Nanobody variants against UPF0102 protein E6G52_00030

A glutamate stands out among its mostly nonpolar neighbors on a helix of the target, UPF0102 protein E6G52_00030 from Actinomycetota. That helix, with nearby strands and loops, forms the site for a 119-residue nanobody. Every structure and outcome here is a computed view of the interface, not a laboratory measurement.

Target sequence: MAPHGARASLGRAGEDAAAALYARRGFRIVARNWRCALGELDLIVEREGTFIFCEVKARRGDGFGGGYEAVTARKQRKLRQLAEVFVATVPVPHGNLRFDVASVHVGTSGTSVELFEDAF

Starting binder: QLQLVESGGGLVQPGGSLRLSCEASGFAIGTYNNGWYRQAPGKQRELVAFIGSGGIIVYADSVKGRFTISRDNAKNTVYLQMNSLRPEDTAIYYCAAHRLTRSGISFYWGKGTPVTVSS

Backbone model:
Amino acid sequence: MAPHGARASLGRAGEDAAAALYARRGFRIVARNWRCALGELDLIVEREGTFIFCEVKARRGDGFGGGYEAVTARKQRKLRQLAEVFVATVPVPHGNLRFDVASVHVGTSGTSVELFEDAF
Amino acid sequence: QLQLVESGGGLVQPGGSLRLSCEASGFAIGTYNNGWYRQAPGKQRELVAFIGSGGIIVYADSVKGRFTISRDNAKNTVYLQMNSLRPEDTAIYYCAAHRLTRSGISFYWGKGTPVTVSS
Repeated sequence: MAPHGARASLGRAGEDAAAALYARRGFRIVARNWRCALGELDLIVEREGTFIFCEVKARRGDGFGGGYEAVTARKQRKLRQLAEVFVATVPVPHGNLRFDVASVHVGTSGTSVELFEDAF
Repeated sequence: QLQLVESGGGLVQPGGSLRLSCEASGFAIGTYNNGWYRQAPGKQRELVAFIGSGGIIVYADSVKGRFTISRDNAKNTVYLQMNSLRPEDTAIYYCAAHRLTRSGISFYWGKGTPVTVSS
């Protein structure tokens, strides 16, 4: 078994599923796995001047198990700092800003995405 | 009304130093994220140095170790100390302030101060 490849595939599947959900809702994908010296943002999407920074949580399994995993206060602060740097590096938009969490379950009967809008 | 006024630009030889100042009026500079940007002719504007309202600092790789951003809240001013200047640092330098709130993103820009590094 190659569990490292399977885990990378799970993370990628989770991000793909979340990105597809936003695309179906009319958002453009601004960036995936955006990095700077401070860390990484999983998924950034935009529509009509609203920028959404989405933390993606992917889990393998069928049917049940843990729900949405809370983003700690420390992680929330880090994600906000990263968003501030991101906004500084892009052309200046006027608009809204939102932080979402996508809970993705990758199971044998398919992939489901539960989106927690404005999660923090 | 928010205003940002840059000063300190000019002509300098390679290896020289300049200190840019950005004085804010109409708001307290320390409550905003602040950045220095530059734009060379025909190029896109790029972030050079960032200082957040919480004090975190980030530099572009091209200027790390040579440029230092700082903020003096008593003087309502953000500085960019530029050392070991190179011809590729030639650009118009802009100060910006921005704030991220749940209701939106707002950017305010200065008019820019030109910097020429030439022998």

At the start, binder N33, F50 and L100 meet that glutamate, target E84. Framework residues Y37 and L47 of the binder rest against target A88, while its CDR3 loop spans the helix and the strand carrying target G95 and L97.

Round 1. Does R102H leave binding increased, decreased or unchanged?

Prediction: About unchanged, so the start remains the running best. In CDR3, R102 forms a salt bridge with target D118 but sits near the like charge of target R80. Histidine makes no lasting contact, so losing an attraction and a repulsion together may even out.

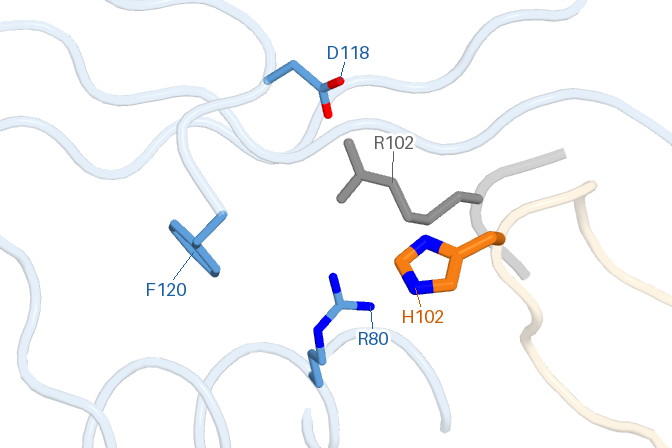
R102H beside target R80, D118 and F120, with the old side chain gray, the new one orange and target residues blue. Throughout, dashed lines are the polar contacts of just the one model drawn; only those that persist from model to model count as bonds in the text.

Round 2. N33H/F107S: keep or toss, binding-wise?

Prediction: Toss; modelled binding worsens greatly. N33 in CDR1 normally meets target E84, and F107 in CDR3 covers target V87. The variant cannot be placed reliably, so crowding by histidine and loss of the nonpolar ring are only possible causes.

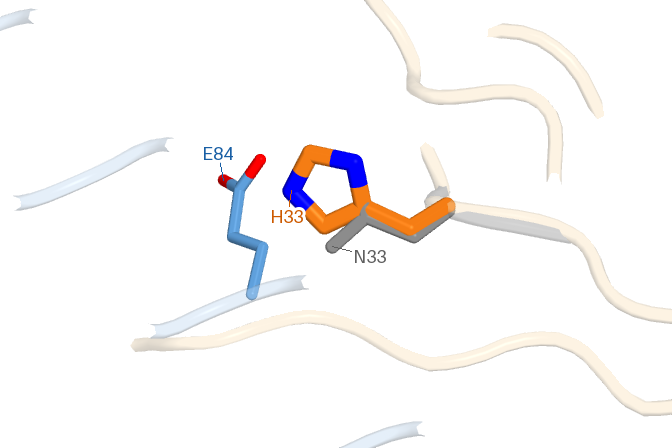
N33H near target E84, with the variant laid onto the earlier pose.

Round 3. Would I56V/I105V/S106G/F107G count as affinity maturation?

Prediction: No, it erodes predicted affinity. V56 in CDR2 still reaches target L38. In CDR3, V105 keeps target V87 but loses G95 and L97, and the backbone hydrogen bond to G95 passes to binder G104. Neither new glycine holds a contact. Smaller side chains probably leave too much nonpolar surface uncovered.

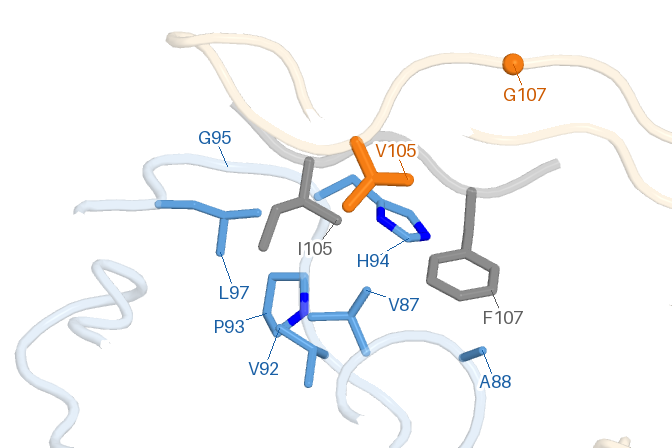
I105V and F107G with target V87, G95 and L97.

Round 4. If the binder carried F50N/I56L/S103T/S106N, would binding get stronger?

Prediction: No, it is expected to stay about the same. In CDR2, N50 keeps target A88 but gives up E84 and V85, while L56 still meets target L38. In CDR3, T103 adds a backbone hydrogen bond with target L97, and N106 only grazes target H94, as serine does. Gains may offset losses.

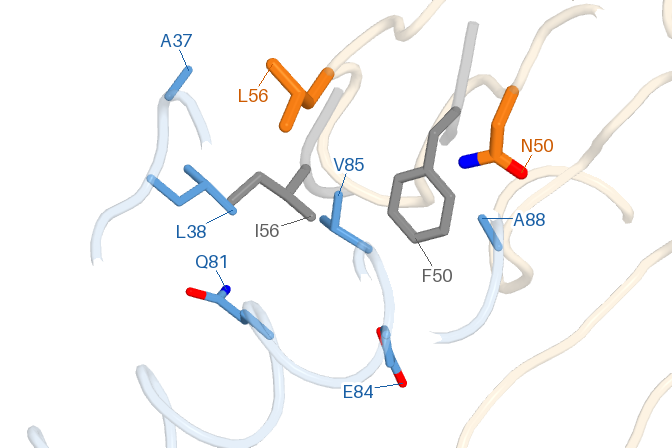
F50N and I56L with target L38, E84, V85 and A88.

Round 5. At a best estimate, does R102Y/G104I strengthen, weaken or preserve binding?

Prediction: Preserves it, by this estimate. Y102 trades the salt bridge with target D118 for a backbone hydrogen bond to target R80. I104, like glycine, only skims target G95 and N96, so its nonpolar bulk seems to add little.

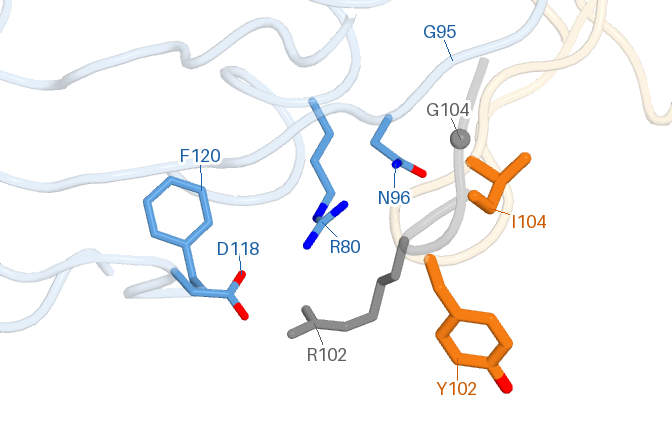
R102Y and G104I with target R80, G95, N96 and D118.

Round 6. Is binding increased, decreased or unchanged by L100N/I105D?

Prediction: Sharply decreased in the computation, with no dependable placement. Both original CDR3 side chains lie against target V87 and L97. Burying an amide and a carboxylate there would likely cost them their hydration with little in return.

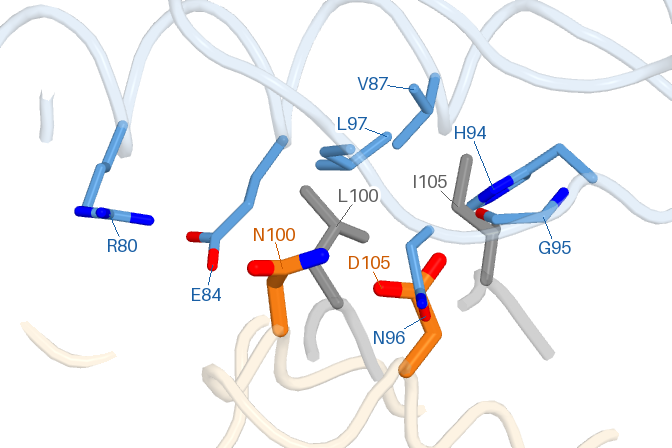
L100N and I105D with target E84, V87 and L97.

Round 7. Keep or toss L100Y/S103K/I105W/F107Y?

Prediction: Either; modelled binding holds level, and the running best stays. The binder shifts, with Y100 leaving the helix to hydrogen-bond with target N96 and L97. W105 keeps target V87 and L97 and adds P93 and H94, Y107 moves from target V87 to P93, and K103 finds no regular partner. Large aromatics appear to be tolerated here.

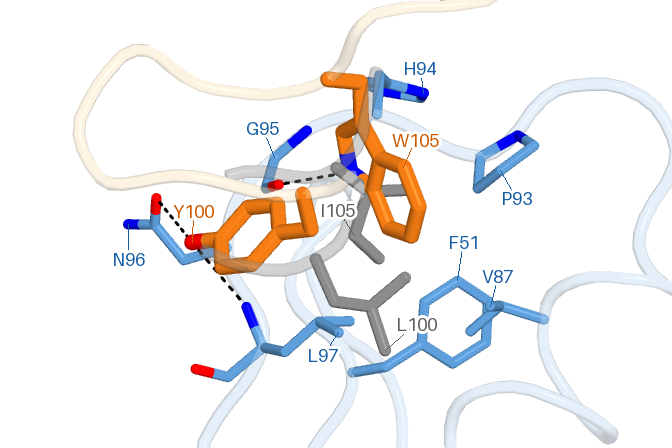
I105W and L100Y with target V87, P93, N96 and L97.

Round 8. Is G104R an affinity-maturing edit?

Prediction: Yes, computed affinity improves, and this becomes the running best. Where glycine only brushes the strand, arginine hydrogen-bonds to target N96. Binder S103 also gains a backbone bond with target L97, binder R102 bonds to the backbone of target F120, and binder Y108 meets target H94. Replacing a flexible glycine may help settle the loop.

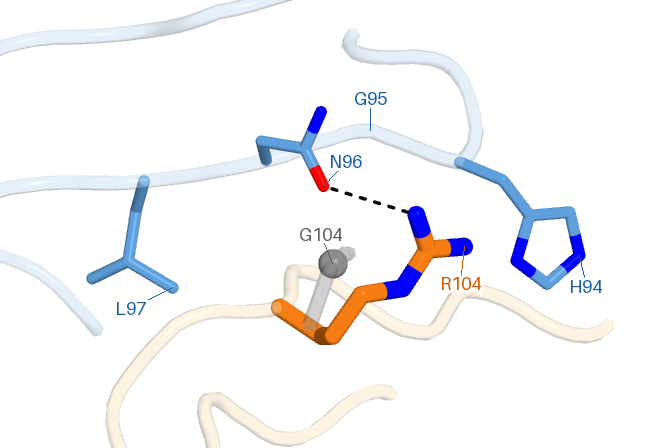
G104R beside target H94, G95, N96 and L97.

Round 9. Would adding N33G/H98L make binding stronger?

Prediction: Yes, it is expected to strengthen, and both edits carry forward. In the running best, N33 and H98 each hydrogen-bond to target E84. Both bonds go, but L98 in CDR3 lies against target E84, V87 and A88, and binder S53 takes up hydrogen bonding to E84. Leucine plausibly suits this largely nonpolar helix face, while glycine may make room.

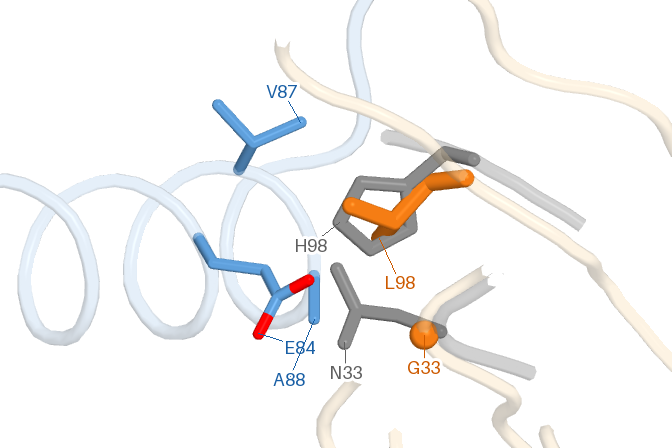
H98L and N33G with target E84, V87 and A88.

Round 10. Does G52R/L100M/T101E/I105F strengthen, weaken or preserve binding?

Prediction: Strengthens, by this estimate, giving a new running best. In CDR2, R52 forms a salt bridge with target E84 as binder S53 loses its bonds there. M100 keeps target E84, V87 and L97 but not A83, and E101 drops a backbone bond to target R80. F105 sits, like isoleucine, among target F51, V87, V92 and L97, exchanging N96 for H94. Charge pairing and fuller packing may both help, though neither is isolated.

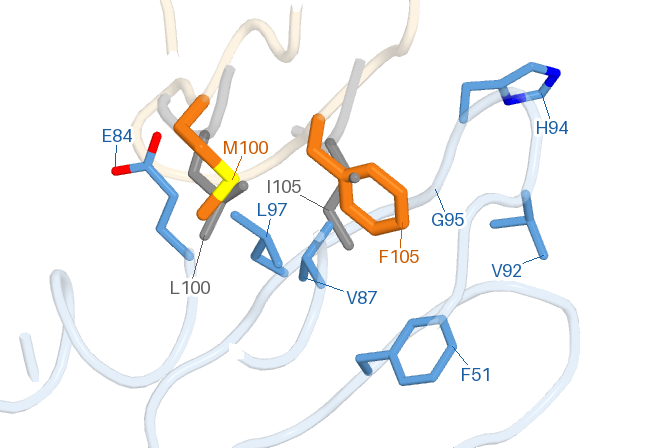
I105F and L100M with target F51, E84, V87, V92 and L97.

Round 11. How would you classify binding after F105E/F107V: increased, decreased or unchanged?

Prediction: Computed binding is greatly decreased, and no trustworthy pose emerges. The two rings normally share target V87, with F105 also reaching target F51, V92 and L97. A charge and a smaller side chain are probably poor cover for this greasy patch.

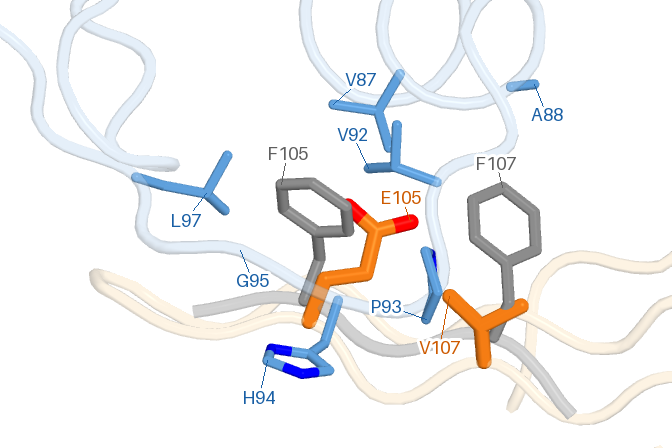
F105E and F107V, laid onto the earlier pose, near target V87, P93 and L97.

Round 12. I56T/F105E: worth keeping for binding?

Prediction: Toss; predicted binding is far worse, with the binder's position uncertain. Threonine puts a polar group where I56 meets target L38. Glutamate in the nonpolar seat of F105, shared with the previous round, is the likelier cause, though it is not tested alone.

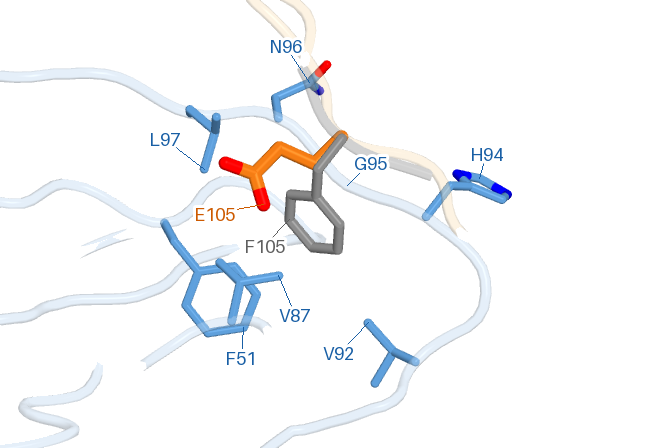
F105E, laid onto the earlier pose, near target F51, V87, V92 and L97.

Round 13. Would M100L/F105I mature affinity?

Prediction: No, it severely erodes modelled affinity. L100 exchanges target V87 for A83, I105 loses target F51 and H94, and binder F107 loses its backbone bond with target P93. With R52 still present, this suggests that the methionine, the phenylalanine or both matter in their own right.

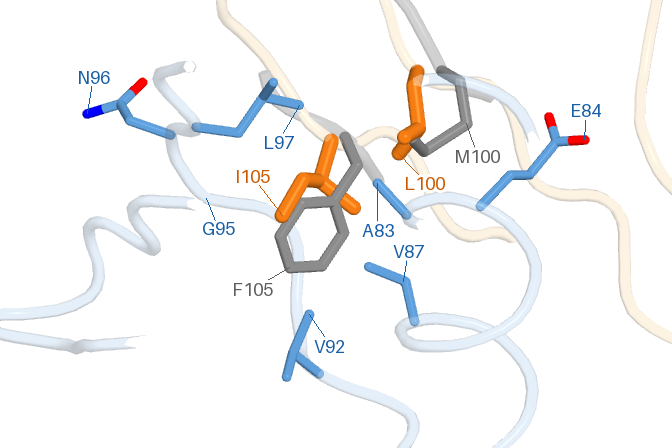
F105I and M100L with target A83, E84, V87 and L97.

Round 14. With R52G/E101G/R104T/F105I, would the binder hold more tightly?

Prediction: No, binding is expected to weaken. G52 gives up the salt bridge to target E84, although binder S53 resumes bonding there, and I105 loses target F51, V92 and H94. Binder positions 101 and 104 make only glancing contact before and after, which points toward the other two edits.

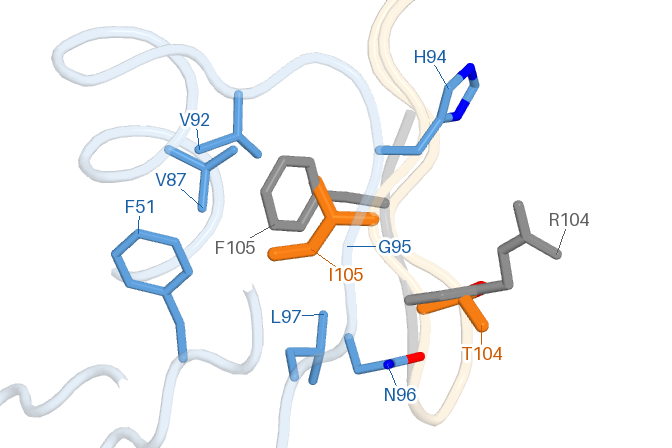
F105I and R104T with target F51, V92, G95 and N96.

Round 15. What is your estimate for R52G/F105I: binding strengthened, weakened or preserved?

Prediction: Greatly weakened, by this estimate. The salt bridge to target E84 goes again, as do the ring's contacts with target F51, V92 and H94. Keeping M100 does not make up for them. The contacts do not explain why the drop exceeds that of round 14.

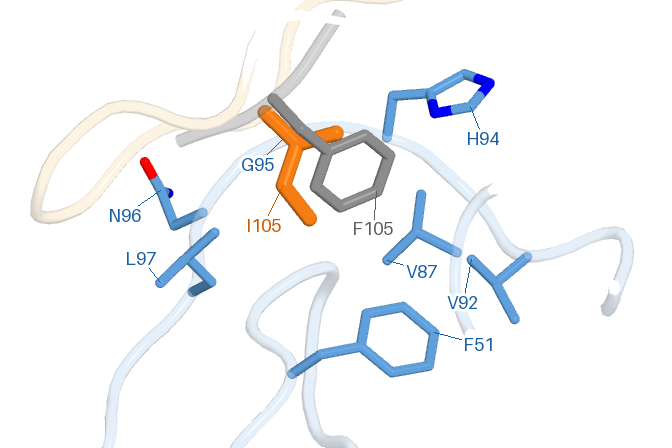
F105I with target F51, V87, V92 and H94.

Round 16. Does binding increase, decrease or stay unchanged with G33N/R52G/L98H/M100L?

Prediction: Modelled binding decreases steeply. N33 and H98 regain hydrogen bonds to target E84, but the salt bridge from R52 disappears, and binder positions 98 and 100 both lose target V87. F105 apparently cannot compensate for these changes along the helix.

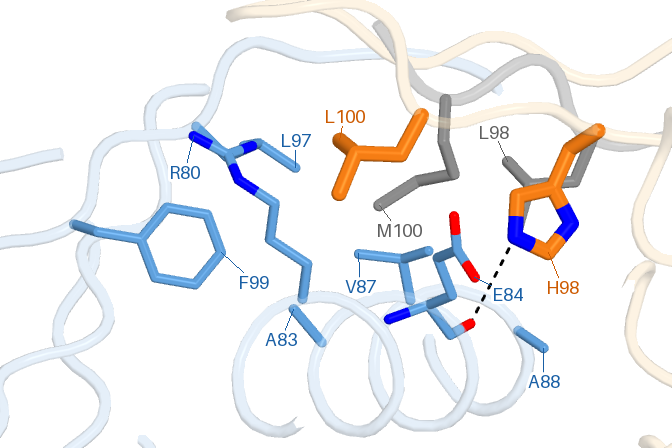
M100L and L98H with target E84, V87, A88 and L97.

Round 17. L98K/F105L: keep or toss?

Prediction: Toss; computed binding worsens greatly. K98 hardly reaches target V87 and A88, which leucine covers. L105 retains target V87, L97 and the backbone bond to G95 but loses F51, V92 and H94. Binder M100 and F107 also come off target V87, suggesting that the whole nonpolar cluster loosens.

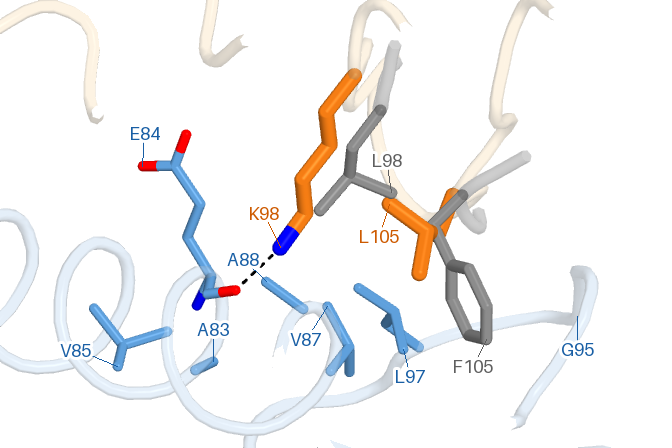
F105L and L98K with target V87, A88, G95 and L97.

The best design overall is that of round 10, carrying N33G/G52R/H98L/L100M/T101E/G104R/I105F. It is predicted to bind far better than the start, and its interface is modelled with confidence.

Final binder: QLQLVESGGGLVQPGGSLRLSCEASGFAIGTYGNGWYRQAPGKQRELVAFIRSGGIIVYADSVKGRFTISRDNAKNTVYLQMNSLRPEDTAIYYCAALRMERSRFSFYWGKGTPVTVSS

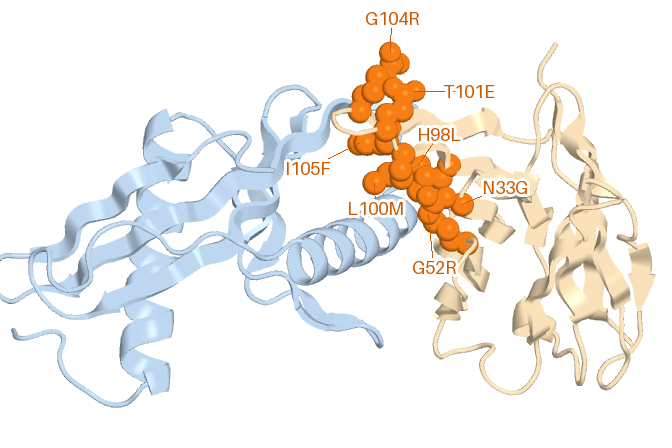
The final complex, with the target pale blue, the binder pale orange and side chains that differ from the start as orange spheres.

The predictions favor a binder that surrounds target V87, A88 and L97 with nonpolar side chains: leucine at 98, methionine at 100 and phenylalanines at 105 and 107, with F105 reaching target F51 and V92. Backbone hydrogen bonds from binder 103, 105 and 107 to target L97, G95 and P93 align CDR3 along the strand. They also favor arginine at 52 opposite target E84, alongside glycine at 33, though these preferences all come from combined edits. Arginine at 104 helps on its own, even though its bond to target N96 does not persist in the final design.

Binder position 102 tolerates substitution in the starting design. The predictions argue against combinations that put charge at binder 98 or 105, shrink the rings at 105 or 107, or remove the positive partner of target E84.